The chemical problem at this site was how to cover a largely helical surface of aromatic and aliphatic side chains while still satisfying the polar groups scattered among them. The target was a zinc ribbon domain-containing protein from a Thorarchaeota archaeon, and the binder was a 121-residue nanobody (VHH).

Target sequence: MTNCPICGRDKQDQFCSYHQTAFDNLKKMHTTWENAAGLSWEDYLDKISDLENTGRWIREVIEFITQQDGL

Starting nanobody: DVQLVESGGGLVQPGGSLRLSCAASGFTSSIALMGWFRQAPGKEREFIGSIWWLDGYTWYAVSEKGRFTISRDNSKNTLYLQMNSLRPEDTAVYYCAALGPIDDLTMENYWGQGTLVTVSS

This is the structural model for those sequences.
């Protein structure tokens, strides 16, 4: 309960500060493109995880979300 | 210092063609995604199409199918919109948008200032 389920660091909210920032940014930025361009959450995550330059914290959050079936 | 600058707008006759450019500067690393939007007077901003920067995968709004083509030049960090068979209804301010960078925790959406396209006899 007190530790990040991805890495074991102390939680800020659902995750540690690093994974929480990555998660919050992914959600915030996706909202803009979903509303404006119809980009689904699933397609967005799939594409970002396939980009070779995607950062560690973002990639690790995406892996965690996609293992939780349908997040 | 991230900036998106659109250019290439102007007056064109119906049936004509126009190519818009959007130069991106100030990105320290990868742009993830760029796209084109437009806003006609008194209307909501409308999606035209987007491109994933690294692999070039593009998608368009259903309504824009067939007349507009998005492309990019990675070496110049420049996004293009080729517009053909222009109609008076295409008159709008055209905006470019970008998402990036994705290699750290500073990911953000950016918008250009817009370039005016007028289609009129």
């Amino acid at each position: 309960m007190t530790n990040c389920p991805i890495c074991g660091r102390d939680k800020q909210d659902q995750f540690c500060s690093y994974h929480q920032t990555a998660f919050d940014n992914l959600k915030k930025m996706h909202t803009t493109w979903e509303n404006a361009a119809g980009l689904s959450w699933e397609d967005y995550l799939d594409k970002i995880s396939d980009l070779e330059n995607t950062g560690r914290w973002i990639r690790e959050v995406i892996e965690f979300i996609t293992q939780q079936d349908g997040l | 210092d991230v900036q998106l600058v659109e250019s290439g707008g102007g007056l064109v006759q119906p049936g004509g063609s126009l190519r818009l450019s959007c130069a991106a500067s100030g990105f320290t690393s990868s742009i993830a995604l760029m796209g084109w939007f437009r806003q006609a007077p008194g209307k909501e901003r409308e999606f035209i199409g987007s491109i994933w920067w690294l692999d070039g995968y593009t998608w368009y709004a259903v309504s824009e199918k067939g007349r507009f083509t998005i492309s990019r030049d990675n070496s110049k960090n420049t996004l293009y919109l080729q517009m053909n068979s222009l109609r008076p209804e295409d008159t709008a301010v055209y905006y470019c948008a970008a998402l990036g960078p994705i290699d750290d925790l500073t990911m953000e959406n950016y918008w250009g200032q817009g370039t005016l396209v007028t289609v009129s006899s």

All structures and binding effects here were computed, and none were measured. Numbering runs sequentially along each chain, without an antibody scheme. Every edit was in the binder, and each candidate was built on and compared with the reference, meaning the best design up to that point.

In the starting model, binder residues L33, F37, A97, L99 and N109 surrounded target W33. CDR2 lay against target L39, K47, I48 and L51, while CDR3 reached across to target Y18, N25 and W57.

The first candidate was G35→N + L99→S. G35 in CDR1 had only grazed target W33, whereas L99 in CDR3 had rested against target M29 and W33. With both edits applied, binding was predicted to weaken greatly, and the start remained the reference. The binder could not be placed with confidence, so there were no new contacts to read. Losing a hydrophobic side chain or crowding the space at a glycine could each have been responsible.

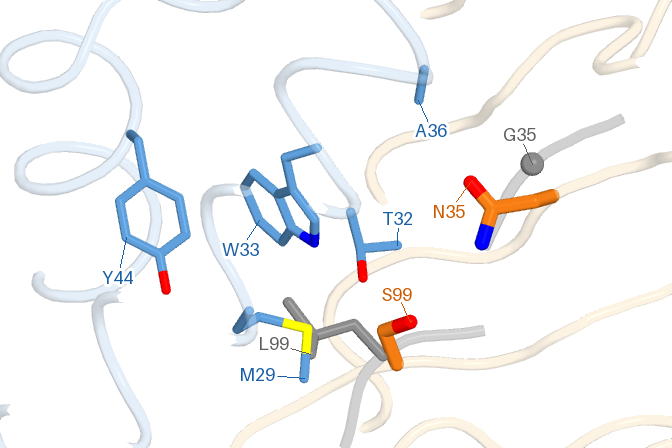
G35→N + L99→S near target M29, T32, W33, A36 and Y44, with old side chains in gray, new ones in orange and target residues in blue. These views use one predicted model apiece and draw its polar contacts as dashes; the description keeps to bonds found in a majority of the models.

S50→F replaced a CDR2 serine that had hardly reached target W33. The predicted effect on binding was positive, and this candidate became the reference. F50 lay against target W33 and A37, while binder E108 gained contact with target M29 and binder N109 packed against target W33. The ring probably covered nonpolar surface that serine had left open.

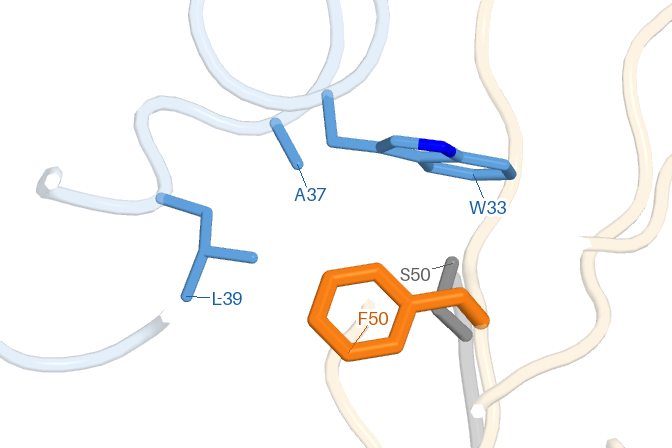
S50→F beside target W33, A37 and L39.

P101→F changed a CDR3 proline that had no consistent contact with the target. Relative to the reference, it strengthened the modelled association and was carried forward. F101 settled against target L51, T54 and I58, while its neighbour I102 let go of target L51, N53 and T54. Binder D104 gained a backbone-to-backbone hydrogen bond with target W57, and binder L99 and T106 gained packing with target W33 and N25, respectively. The ring seemed to take over this patch from I102, and removing the proline may also have let the loop settle differently.

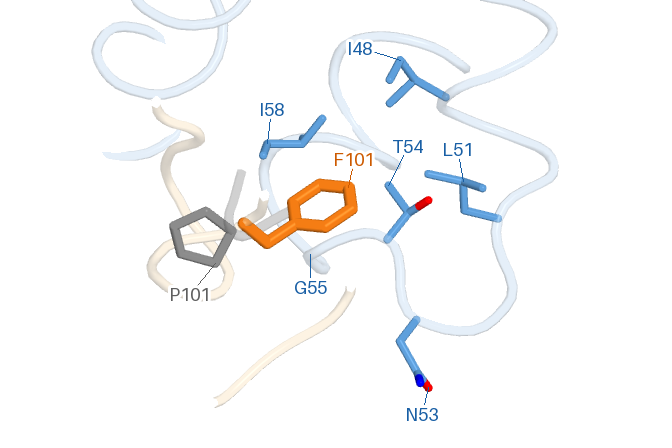
P101→F with target I48, L51, N53, T54, G55 and I58.

L54→S altered a CDR2 leucine that had leaned on target L51. When modelled, it appeared to leave binding about the same, and it was not kept. S54 only brushed that leucine, which suggested that the original hydrophobic contact had contributed little.

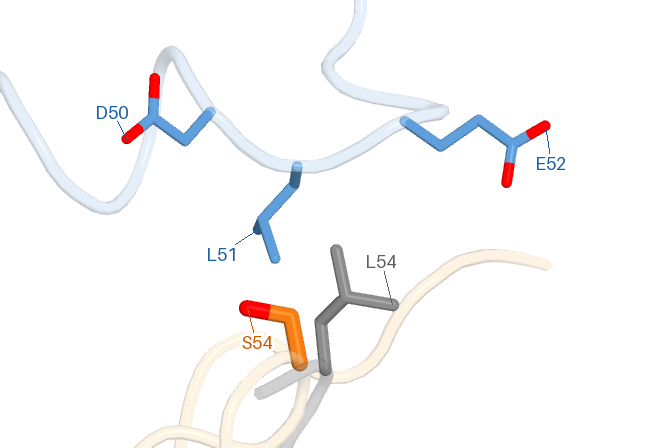
L54→S near target D50, L51 and E52.

D103→S removed a charge from a CDR3 position with no stable target partner. Following this edit, the binder was expected to hold about as tightly as the reference, which stayed in place. S103 made only glancing contact with target G55, so the negative charge was apparently dispensable.

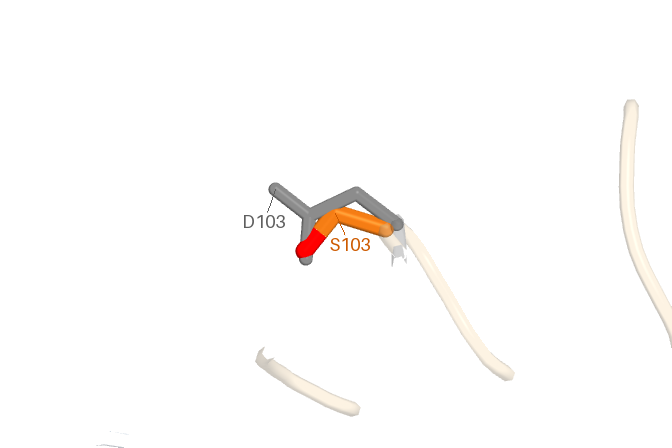
D103→S, with no target residue close enough to be drawn.

E108→M + N109→L made two adjacent CDR3 residues nonpolar. E108 had skimmed target M29, and N109 had hydrogen-bonded to target T32 and W33 while resting against T32. When the pair was introduced, predicted binding was much weaker, and both edits were dropped. M108 still only skimmed the methionine, and L109 touched target T32 and W33 without the hydrogen bonds. Binder L99 lost its packing with target W33, and target N25 lost both its contact with binder T106 and its hydrogen bond to the M107 backbone. Losing the N109 amide was a plausible cause, although neither edit was tried alone.

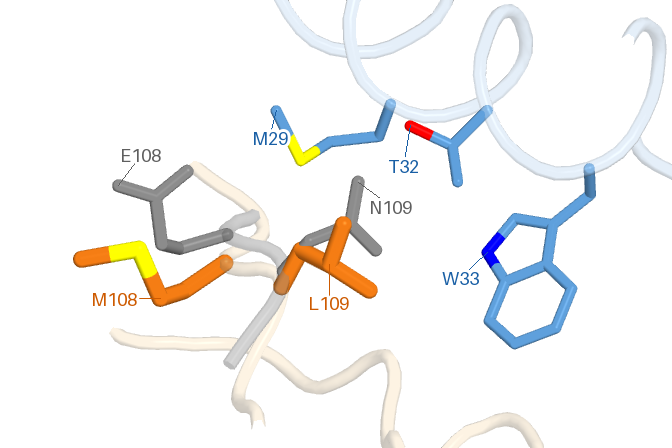
E108→M + N109→L beside target M29, T32 and W33.

M107→Y replaced a CDR3 methionine that had nestled among target L26, M29 and I48, with its backbone hydrogen-bonded to target N25. With tyrosine there, the hold on the target was predicted to weaken sharply, so M107 stayed. Y107 contacted target L26, M29, Y44 and I58 and hydrogen-bonded to Y44. However, binder D104 lost its backbone bond to target W57, and binder F50 lost contact with target L39. The rigid ring may have fitted only by displacing the loop, at a cost that its new hydrogen bond could not repay.

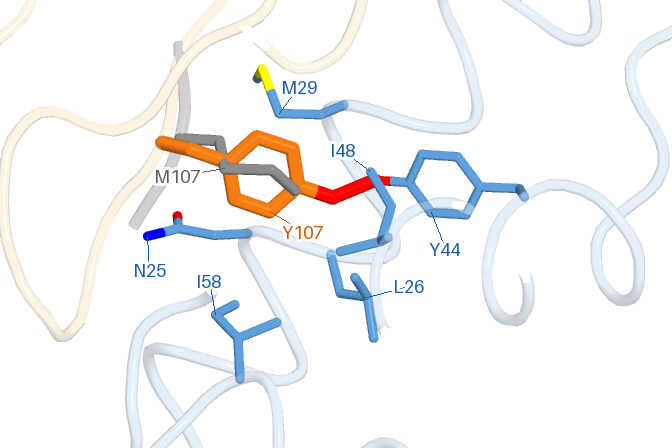
M107→Y among target N25, L26, M29, Y44, I48 and I58.

F50→S + A97→M restored the CDR2 serine and lengthened a side chain at the base of CDR3. F50 had covered target W33, A37 and L39, and A97 had touched target W33. The computed effect on binding was positive, giving a new reference that differed from the start by A97→M + P101→F. S50 made only faint contact with target W33 and A37, while M97 spanned target T32 and W33. Binder W52 and W59 gained contacts with target Y44 and L39, respectively, and binder F37 lost target W33. Positions 50 and 97 may have offered alternative ways to cover the same tryptophan, but the share of each edit was not isolated.

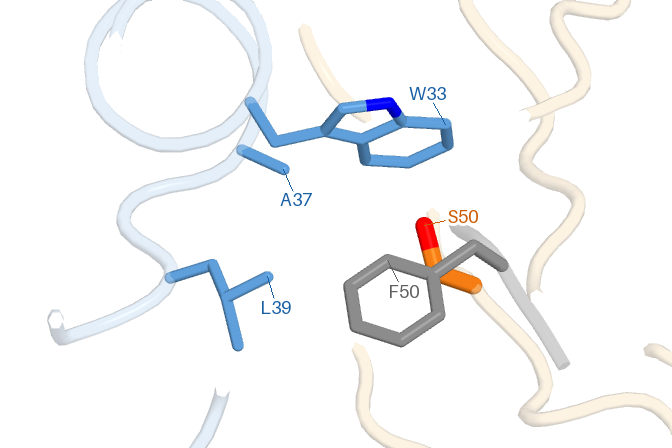
The F50→S edit beside target W33, A37 and L39.

L99→Y put an aromatic ring where leucine had met target M29 and W33. Compared with the reference, it greatly weakened the predicted association and was discarded. Y99 kept target M29 and both touched and hydrogen-bonded to target Y44, but no longer lay against W33. Among other shifts, binder F37 and W59 picked up target W33, while binder M97 lost target T32 and binder T106 lost target N25. Tyrosine was probably too large for this space, and again a hydrogen bond to target Y44 did not compensate.

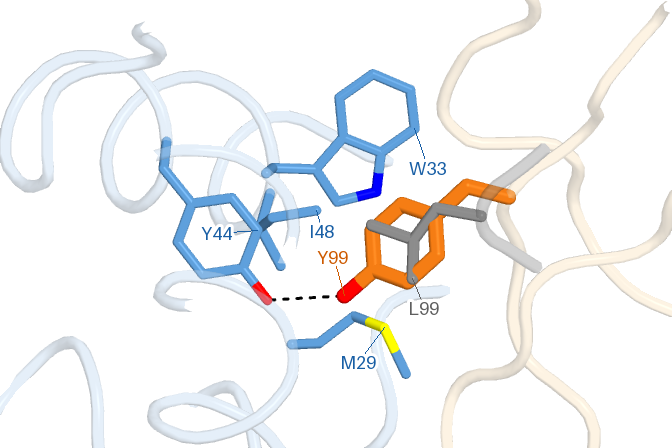
L99→Y with target M29, W33, Y44 and I48.

M97→A + M107→L exchanged both CDR3 methionines. M97 had contacted target T32 and W33, and M107 had touched target L26 while bonding to N25 through its backbone. In the model the pair appeared to impair binding, so both methionines were retained. A97 reached only target W33, and binder N109 lost its packing with target T32. L107 kept the backbone bond but traded target L26 for M29, I48 and I58. Either thinner coverage of the threonine or a poorer fit of branched leucine could have explained the loss.

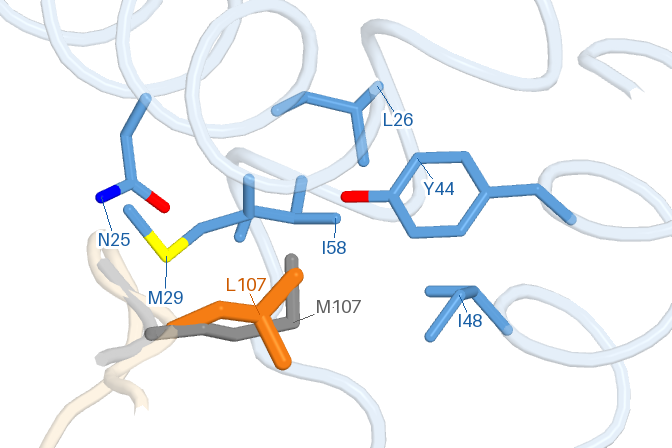
The M107→L edit among target N25, L26, M29, Y44, I48 and I58.

L33→F + D55→S changed a CDR1 leucine that had adjoined target W33 and a CDR2 aspartate that had formed a salt bridge with target K47. After these edits, the binder was expected to bind far less tightly, and the reference stood. F33 extended to target Y44, K47 and I48 as well as W33, but binder W52 lost target Y44, and S55 found no lasting partner. The broken salt bridge, crowding by the new ring, or both may have outweighed the added contacts.

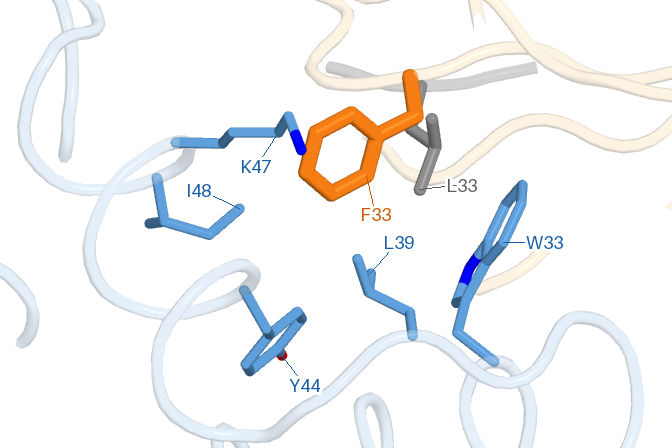
The L33→F edit with target W33, L39, Y44, K47 and I48.

S30→F replaced a CDR1 serine that had hydrogen-bonded to target N53. When it was introduced into the reference, predicted binding was essentially unchanged, and the edit was not adopted. F30 lay against the same asparagine, so a modest polar contact may simply have been traded for packing of similar worth.

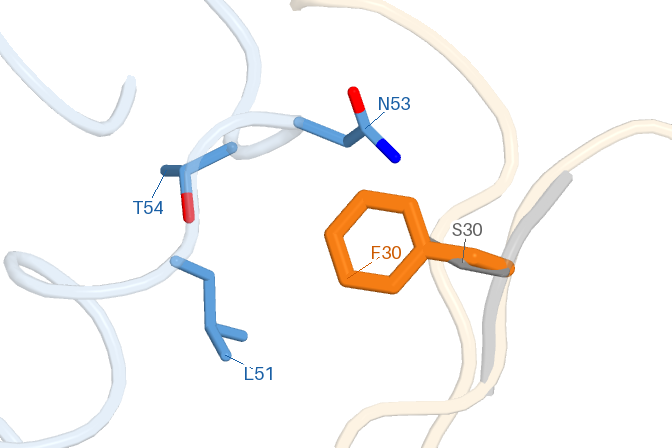
S30→F near target L51, N53 and T54.

S50→L revisited the CDR2 serine, which had been in light contact with target W33 and A37. With this edit applied, binding was predicted to persist at about the same level, and serine stayed. L50 rested on target W33, binder F37 gained target W33 and A37, and binder W59 gained target G38. Perhaps extra bulk here was redundant once M97 was present, or perhaps leucine could not do what phenylalanine had done.

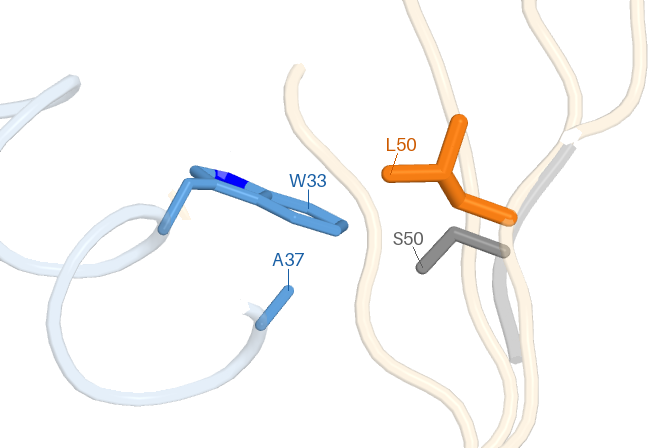
S50→L beside target W33 and A37.

D103→I altered the CDR3 aspartate, which in this reference just grazed target I58. The modelled effect on binding was negative, and D103 was retained. I103 had no persistent target contact, and binder M107 gained one with target I58, so the contacts did not explain the result. Since serine had been tolerated, a hydrophobic, β-branched residue may have suited the loop's shape or exposure poorly.

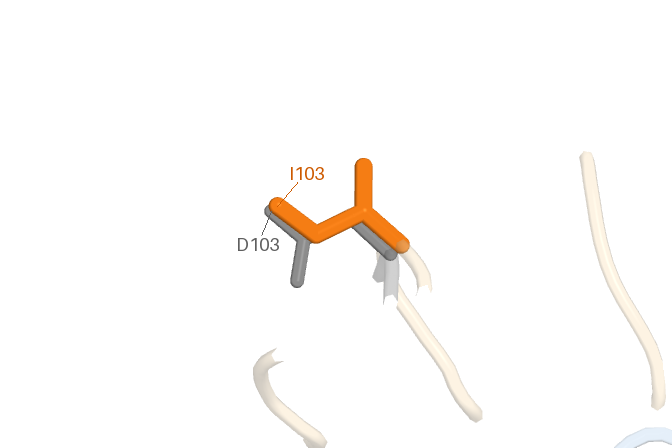
D103→I, with no target residue near enough to appear.

M97→Y substituted a ring for the methionine lying across target T32 and W33. Against the reference, it weakened the computed association by a wide margin and was set aside. Y97 contacted only target W33, binder N109 lost its packing with target T32, and binder Y57 lost target K47. Size alone was evidently not enough at this position, and a flexible chain probably followed the surface better than a broad ring.

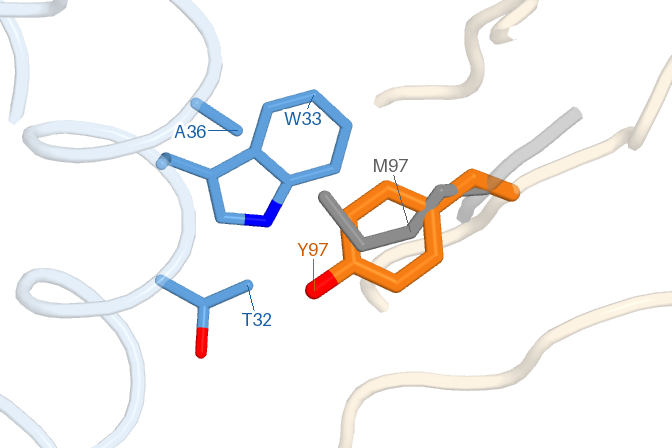
M97→Y near target T32, W33 and A36.

L99→V shortened the leucine that had sat against target M29 and W33. As modelled, it appeared to impair binding severely, so leucine stayed. No reliable arrangement of the complex emerged. Valine is still hydrophobic but branches closer to the backbone, and together with the tyrosine result this suggested a need for leucine's particular reach and shape.

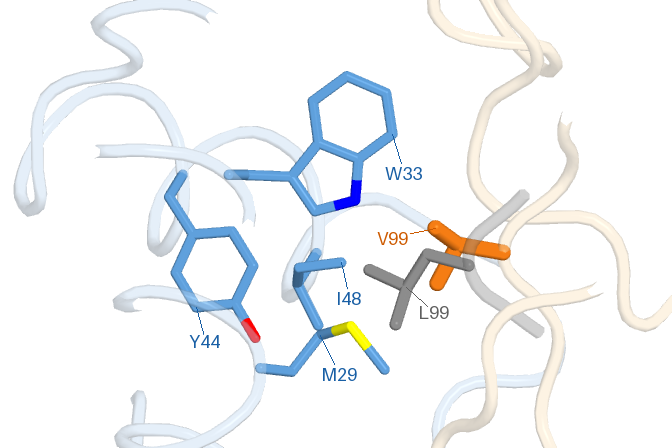
L99→V with target M29, W33, Y44 and I48.

T106→I removed the hydroxyl from a CDR3 residue that had abutted target N25. Following the edit, the binder was predicted to bind about as tightly as before, and the reference was kept. I106 held the same contact, while binder D104 gained packing with target W57 and binder L105 lost target T21. Both side chains are β-branched, and the hydroxyl seemed to matter little.

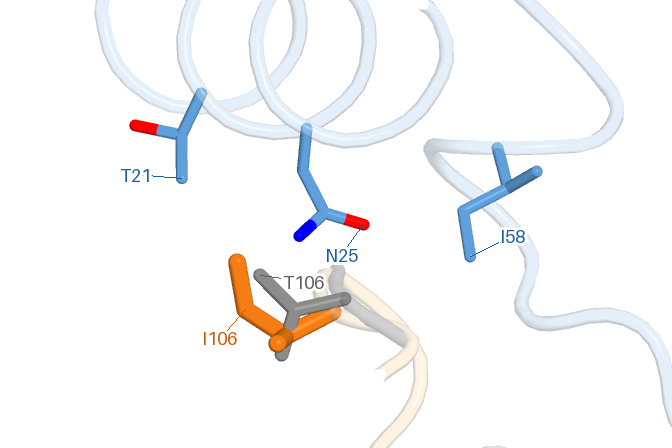
T106→I beside target T21, N25 and I58.

M97→P placed proline where methionine had covered target T32 and W33. Once it was introduced, computed binding was weakened, and the edit was left out. P97 touched only target W33. Binder F37 and M107 gained contacts with target W33 and M29, respectively, and binder Y57 lost target K47. Like alanine and tyrosine, proline failed to engage target T32, which supported the idea that covering both residues was useful.

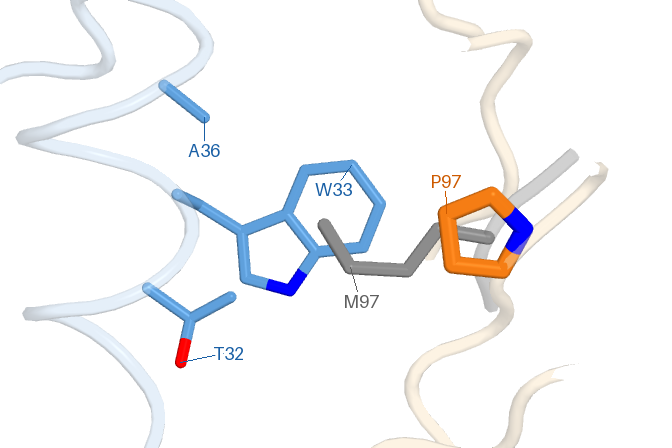
M97→P near target T32, W33 and A36.

S30→Q put a longer polar side chain in place of the serine bonded to target N53. With it applied, binding was expected to stay about the same, and the reference did not change. Q30 gave up the hydrogen bond and lay against target L51 instead. As with phenylalanine, that bond appeared easy to replace.

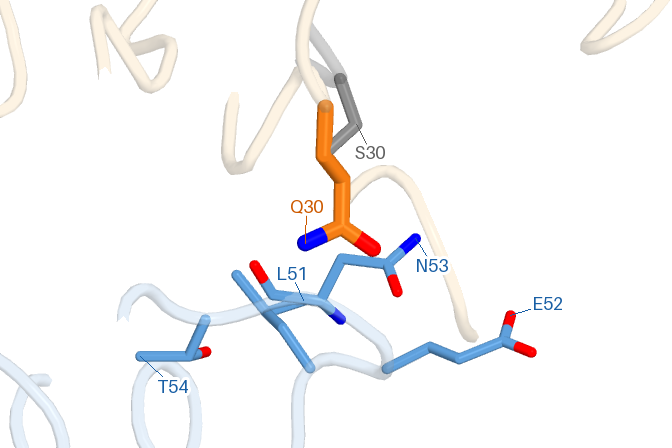
S30→Q with target L51, E52, N53 and T54.

The best design overall was therefore the start with A97→M + P101→F. It was predicted to bind far better than the starting nanobody, and its interface was modelled with confidence.

Final nanobody: DVQLVESGGGLVQPGGSLRLSCAASGFTSSIALMGWFRQAPGKEREFIGSIWWLDGYTWYAVSEKGRFTISRDNSKNTLYLQMNSLRPEDTAVYYCMALGFIDDLTMENYWGQGTLVTVSS

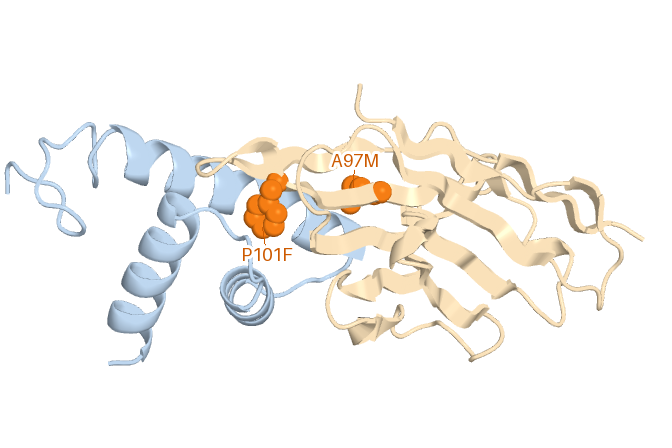
The whole final complex, with the target in pale blue, the binder in pale orange and the side chains of binder M97 and F101 as orange spheres.

Taken together, the predictions favored closely fitted hydrophobic side chains in CDR3. These were leucine at 99 against target M29 and W33, flexible methionine at 97 across target T32 and W33, phenylalanine at 101 over target L51, T54 and I58, and methionine at 107 beside target L26. Binder L33, F37, F47, W52, Y57, W59 and L105 supplied surrounding packing, although none was tested alone. The models also favored keeping the hydrogen bond from binder N109 to target W33 and the salt bridge from binder D55 to target K47, with the caveat that each was removed only in a paired edit.

Binder positions 30, 54 and 106 tolerated what was tried, 103 accepted serine but not isoleucine, and added bulk at 50 helped only as phenylalanine alongside A97. The changes to avoid, on these predictions, were shortening L99, putting proline at 97, and placing tyrosine at 97, 99 or 107, even where it offered a new hydrogen bond.